Side-chain swaps in an antibody against Antitoxin

The starting design is an antibody Fv, a heavy and a light variable domain totalling 228 residues, and its target is a protein called Antitoxin. How the two sit together is uncertain at the outset, because the modelling cannot place the antibody reliably. Every structure and every effect on binding described here comes from computation rather than experiment.

Target sequence: MNADDRIVIDAKILTGKPVIRGTRLAVEFVLDLLAQGWSEQQILEQYPGLTHEDILACLRYAAELLKSERVYPVGV

Starting design: VH: QVQLQESGAGLVKPSETLSLTCGVAGGSISGYRWSWIRQPPGKGLEWIGEILNARVTNYNPSLKSRVTISVDTSKSQFSLKLSSVTAADTAVYYCARSNFDDPASPDLDYWGQGTLVTVSS VL: DIQMTQSPSILSASVGDRVTITCRASQSIYILLAWYQQKPGKAPTLVIYDATPLQSGVPSRFSGTESGTEFTLTISSLQPDDFATYYCQQIFLKYATFGQGTKLEIK

Antibody residues carry H: or L: for the heavy or light chain, and residues without a prefix belong to the target. Numbering runs sequentially along each chain, not by an antibody scheme. Each step alters the running best, initially the starting design, and is compared with it.

Q: Would L:Y95G, which removes a tyrosine ring with no known partners from the CDR-L3 binding loop, count as an affinity-maturing change?

A: No, predicted affinity stays flat, and the starting design stays. The glycine makes no lasting contact with the target, so the contacts say little about this position.

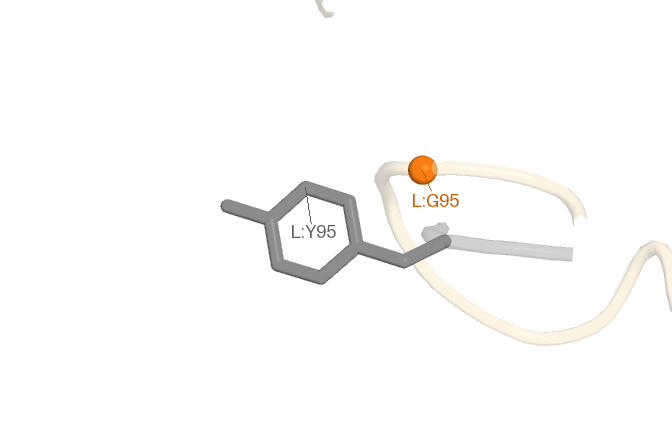
L:Y95G, with the old side chain gray and the new residue orange; target residues are blue in close-ups, though none is near enough to appear here. Dashes in these pictures mark polar contacts in a single prediction; some don't hold up in repeat predictions, and the text doesn't count them.

Q: Suppose we introduce H:P103V + L:F92Y + L:L93P, replacing one CDR-H3 and two CDR-L3 residues whose contacts are undefined. What happens to binding?

A: Predicted binding increases, and this becomes the running best. The antibody now has a definite placement, with H:V103 against T23, G49 and L50. L:Y92 rests on F29 and L33 in a target helix and hydrogen bonds to D32 and Q36, polar contacts that a phenylalanine ring cannot supply. L:P93 meets W38 and makes a backbone hydrogen bond to Y47. The added hydroxyl and a stiffer CDR-L3 may both help, but the credit cannot be divided among the swaps.

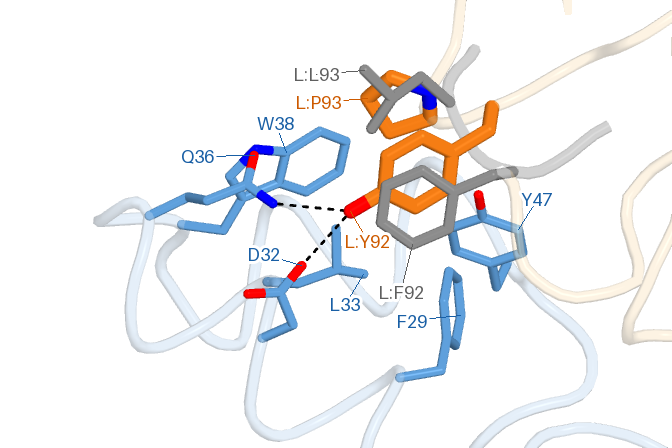
L:F92Y + L:L93P beside target F29, D32, L33, Q36, W38 and Y47.

Q: H:V56 in CDR-H2 leans on E45, H:N99 in CDR-H3 has no regular partner, and L:L32 in CDR-L1 touches F29. Does H:V56T + H:N99G + L:L32F push affinity up or down?

A: Neither direction, the prediction suggests, so the swaps are dropped. The phenylalanine reaches L25 as well as F29, the threonine only grazes E45, and the glycine stays unengaged. Elsewhere, H:R55 loses its salt bridge to E45, and L:T52 and L:P53 let go of R24. Gains and losses may cancel.

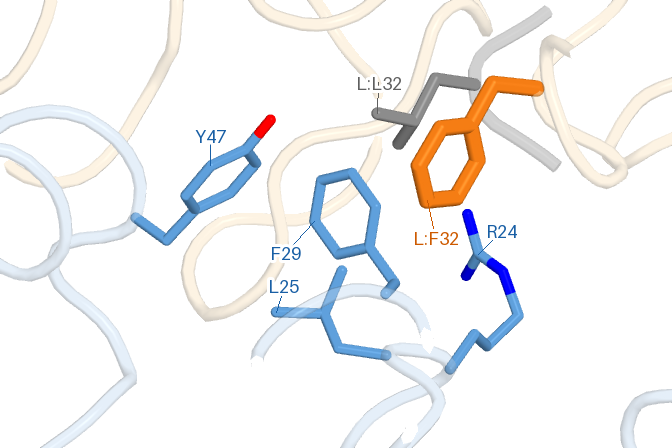
L:L32F with target R24, L25, F29 and Y47.

Q: H:R33 in CDR-H1 hydrogen bonds to the backbone of Q46. Compared with the running best, does the H:R33E version bind better?

A: No, predicted binding declines sharply, and arginine stays. The variant cannot be placed with confidence. Glutamate is shorter, oppositely charged and unable to donate arginine's hydrogen bond, which probably suits it poorly to a spot near the acidic E45.

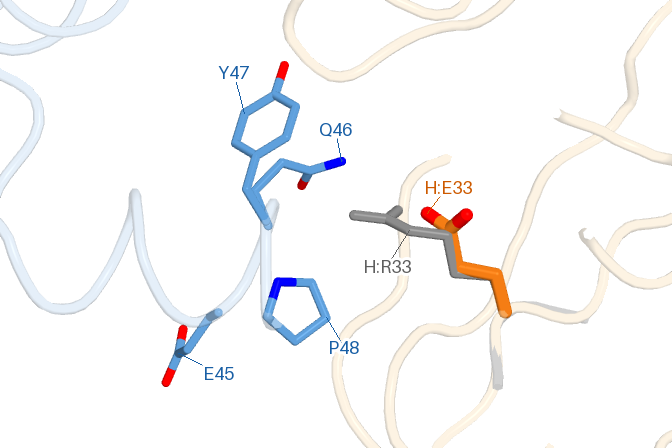
H:R33E laid onto the earlier design's pose, with target E45, Q46, Y47 and P48.

Q: L:I91 in CDR-L3 just brushes Y47. How would you describe the impact of L:I91W on binding?

A: Negligible, by the prediction, and the swap is not kept. Tryptophan makes fuller contact with Y47, but L:D50 stops packing against R24. The larger ring may simply trade one contact for another.

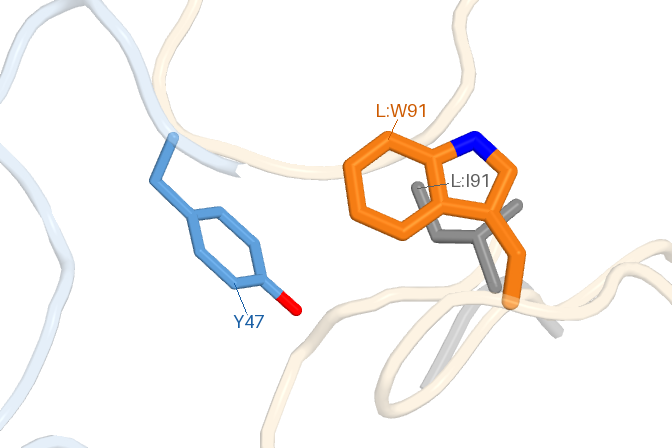
L:I91W next to target Y47.

Q: L:I31 in CDR-L1 lies against the target loop residues L14 and R24. Would L:I31G mature affinity?

A: Yes, predicted affinity rises, and the swap joins the running best. Glycine only skims L14. Farther off, H:E50 gains a hydrogen bond to Q46, while L:Y92 leaves L33. Removing bulk may let the whole antibody settle more comfortably, even at the price of some local packing.

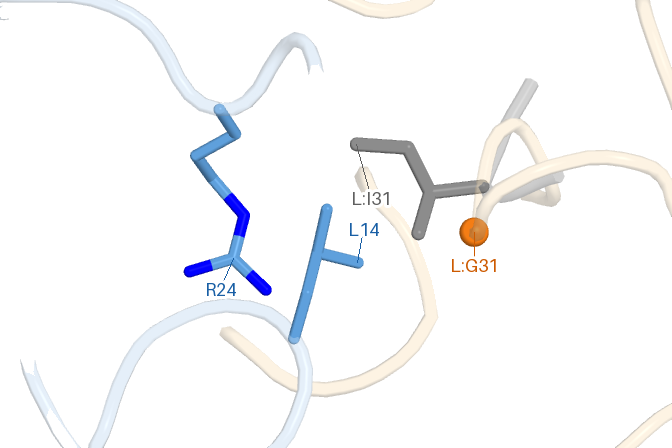
L:I31G with target L14 and R24.

Q: L:P53 in CDR-L2 rests against R24. If we introduce L:P53S, what happens to binding?

A: Predicted binding stays put, as does the running best. Serine makes only glancing contact with K12. Hydrogen bonds from L:D50 and L:T52 to R24 disappear, along with that from H:E50 to Q46. The contacts do not explain why this costs so little.

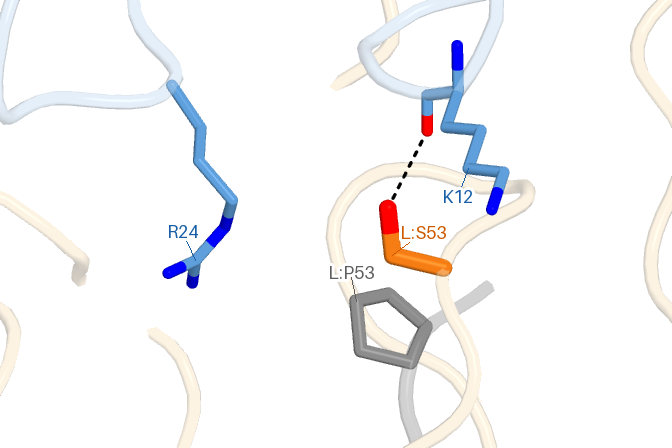
L:P53S near target K12 and R24.

Q: H:E50 in CDR-H2 hydrogen bonds to Q46. L:Y92 engages F29, D32 and Q36, and L:P93 engages L33, W38 and Y47. Does H:E50G + L:Y92A + L:P93T move affinity up or down?

A: Down, in the prediction, and none of the swaps is kept. Glycine and threonine find no stable partners, alanine scarcely reaches F29 and Y47, and neighbouring L:K94 comes off W38. The weakened CDR-L3 grip is a plausible cause, though no single swap can be blamed.

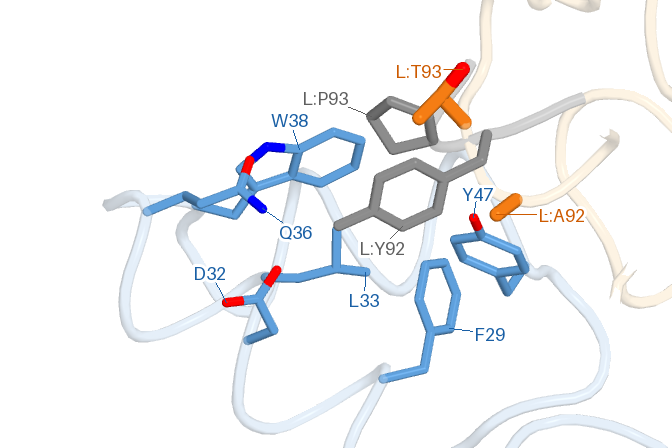
L:Y92A + L:P93T with target F29, D32, L33, Q36, W38 and Y47.

Q: H:R33 holds the Q46 backbone, H:V103 touches T23 and G49, and L:L32 touches F29. Does H:R33Y + H:V103I + L:L32H improve on the running best?

A: No, predicted binding falls a long way, and the set is discarded. Yet tyrosine hydrogen bonds to both the backbone and side chain of Q46, isoleucine meets T23 and Y47, and histidine keeps F29. H:D102 even gains a salt bridge to R24, and L:D50 reaches L14. Against that, L:D50 and L:T52 lose their hydrogen bonds to R24, and H:E50 its bond to Q46. The same losses are tolerated with L:P53S, so the contacts leave the size of this drop unexplained.

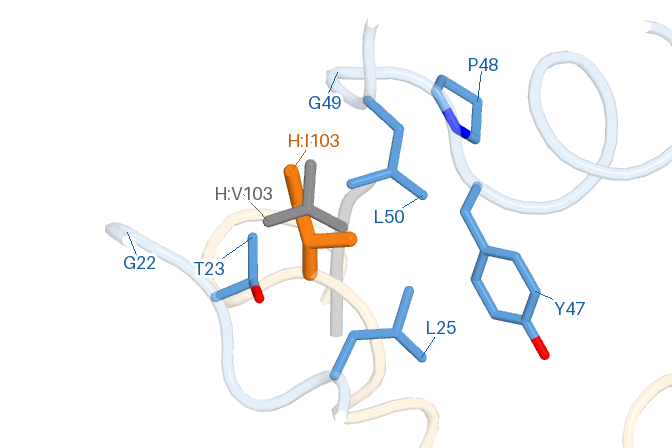
H:V103I among target residues including T23, Y47, P48 and G49.

Q: H:D102 in CDR-H3 has no consistent contact, L:Y92 engages F29, D32 and Q36, and L:K94 in CDR-L3 lies along W38 and Q46. What is the impact of H:D102P + L:Y92R + L:K94Y?

A: Most likely negligible, as computed, so the running best stands. H:P102 packs against G49 with a backbone-to-backbone hydrogen bond. L:R92 keeps F29 and forms a salt bridge with D32, while L:Y94 keeps the lysine's partners and bonds to Q42. L:P93 now packs against Q46 and Y47 but loses its hydrogen bond, as does H:E50. This looks like a different arrangement of similar worth.

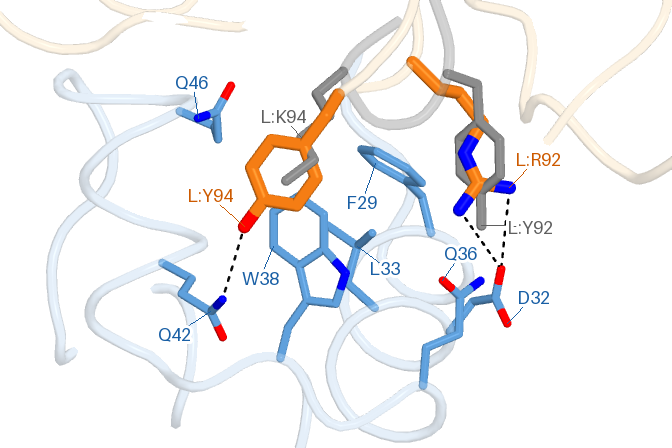
L:Y92R + L:K94Y with target residues including F29, D32, W38, Q42 and Q46.

Q: L:Y30 in CDR-L1 covers E28, F29 and D32 on the target helix and hydrogen bonds to D32. Would L:Y30R be an affinity-maturing change?

A: No, it severely erodes predicted affinity, and tyrosine stays. The antibody no longer has a reliable placement. Arginine might seem a natural partner for these acidic residues, but the site appears to need the flat ring and hydroxyl more than a complementary charge.

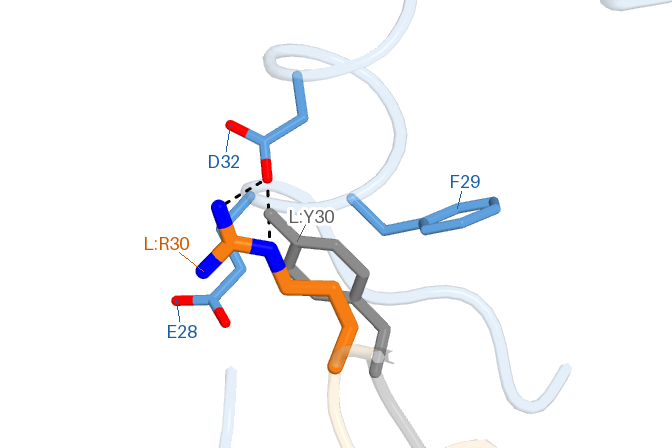
L:Y30R beside target E28, F29 and D32.

Q: Say we introduce H:D102S, where the aspartate has no steady partner. What happens to binding?

A: Modelled binding stays put, and the swap is left behind. Serine does not engage the target either, which suggests that the negative charge here matters little.

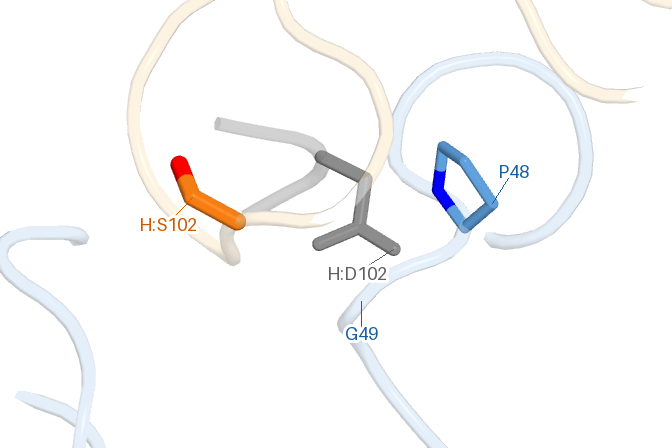
H:D102S near target P48 and G49.

Q: H:R33 bonds to Q46, L:Y30 covers E28, F29 and D32, and L:P93 meets L33, W38 and Y47. Which way does H:R33T + L:Y30A + L:P93V push affinity?

A: Far down, according to the prediction, so the running best is unchanged. No trustworthy placement emerges. Disturbing three loops at once probably removes too much support, though their shares cannot be separated.

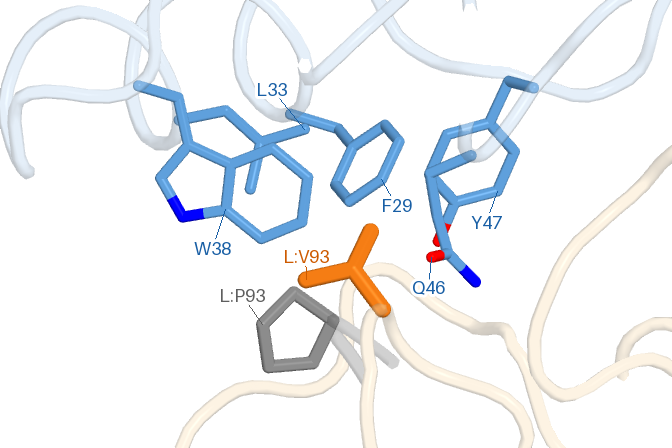
L:P93V laid onto the earlier design's pose, with target F29, L33, W38, Q46 and Y47.

Q: L:G31 makes only faint contact with L14. Does the L:G31L version bind better than the running best?

A: No, predicted binding declines, and glycine stays. Leucine packs against L14 and K17, L:Y49 reaches R24, and L:D50 reaches L14. However, the hydrogen bonds from L:D50 and L:T52 to R24 and from H:E50 to Q46 are lost. With both isoleucine and leucine trailing glycine, bulk here seems to nudge the antibody into a poorer fit.

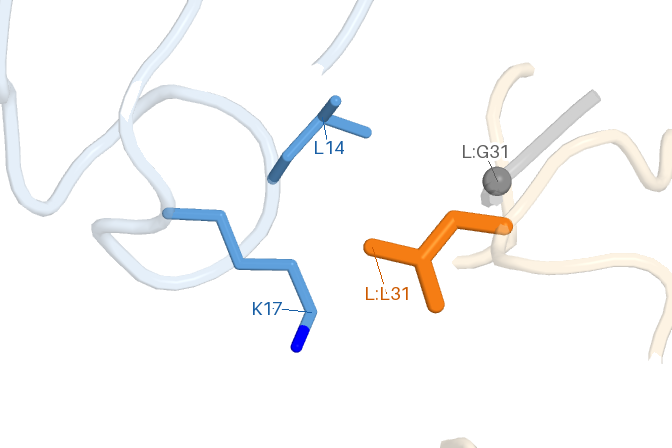
L:G31L with target L14 and K17.

Q: L:D50 in CDR-L2 holds R24 through packing, a backbone hydrogen bond and a salt bridge. How would you describe the impact of L:D50Q?

A: Positive, the prediction says, and this becomes the running best. Glutamine keeps the packing and backbone bond but gives up the salt bridge, so the contacts offer no clear reason for the gain. One possibility is that a neutral amide costs less to shield from water than a charged carboxylate.

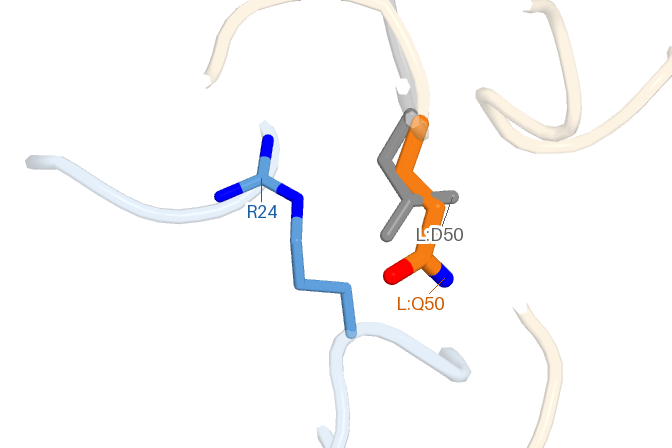
L:D50Q next to target R24.

Q: L:P53 still rests against R24. Would L:P53E count as affinity maturation?

A: No, it erodes predicted affinity, and proline stays. Glutamate keeps the packing and adds a salt bridge to R24. That bridge may not repay the cost of partly burying a charge. Losing proline's rigidity is a less convincing explanation, since serine is tolerated here in an earlier design.

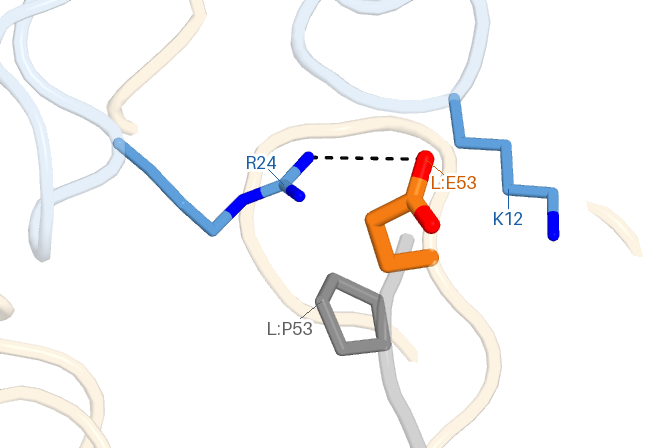
L:P53E with target K12 and R24.

Q: Suppose we introduce H:R33W, replacing the arginine that bonds to the Q46 backbone. What happens to binding?

A: Predicted binding decreases steeply, and the swap is not kept. The antibody's position becomes uncertain. Since glutamate also fares badly alone, as do the sets containing tyrosine or threonine, this site probably depends on arginine's mix of reach, positive charge and hydrogen bonding.

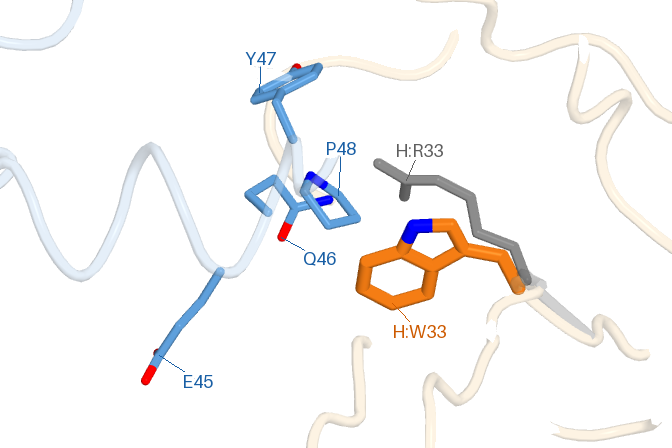
H:R33W laid onto the earlier design's pose, with target E45, Q46, Y47 and P48.

The best design overall carries H:P103V + L:I31G + L:D50Q + L:F92Y + L:L93P. It is predicted to bind far better than the start, and its modelled interface is moderately confident.

Final design: VH: QVQLQESGAGLVKPSETLSLTCGVAGGSISGYRWSWIRQPPGKGLEWIGEILNARVTNYNPSLKSRVTISVDTSKSQFSLKLSSVTAADTAVYYCARSNFDDVASPDLDYWGQGTLVTVSS VL: DIQMTQSPSILSASVGDRVTITCRASQSIYGLLAWYQQKPGKAPTLVIYQATPLQSGVPSRFSGTESGTEFTLTISSLQPDDFATYYCQQIYPKYATFGQGTKLEIK

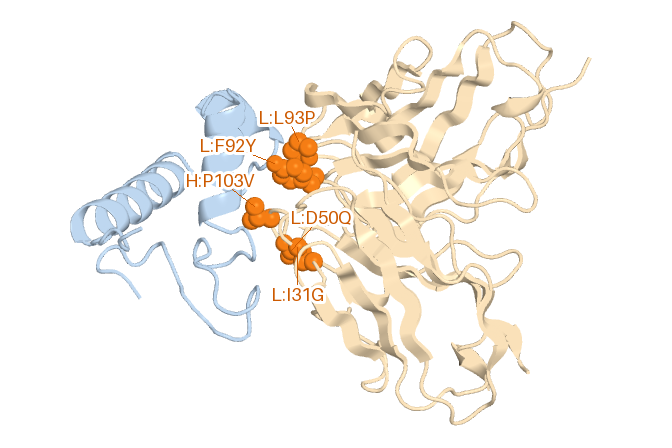
The whole final complex, with the target pale blue, the antibody pale orange and the side chains that differ from the start as orange spheres.

So what does this target want from a binder? Along the helix bearing F29 and D32, the predictions favor side chains that both pack and make polar contacts: tyrosines at L:30 and L:92, with L:L32 alongside on F29. Arginine is tolerated at L:92 within a combined swap, but is strongly disfavored at L:30. Nearby, the favored design uses L:P93 against W38 and Y47, and L:K94 along W38 and Q46, although neither position is tested alone.

Around E45 and Q46, the predictions strongly favor keeping arginine at H:33, supported by H:R55 and H:V56 on E45 and H:N58 on Q46. CDR-H3 adds nonpolar packing, with H:F100 on P48 and H:A104 on L25 and Y47. At the R24 loop, the preference is for neutral glutamine at L:50, accompanied by a hydrogen bond from L:T52 and packing from L:P53, with glycine leaving room at L:31.

The predictions argue against replacing H:R33 or L:Y30, stripping the CDR-L3 contacts, putting a bulky aliphatic side chain at L:31, or placing an acid at L:50 or L:53 just because it can form a salt bridge with R24.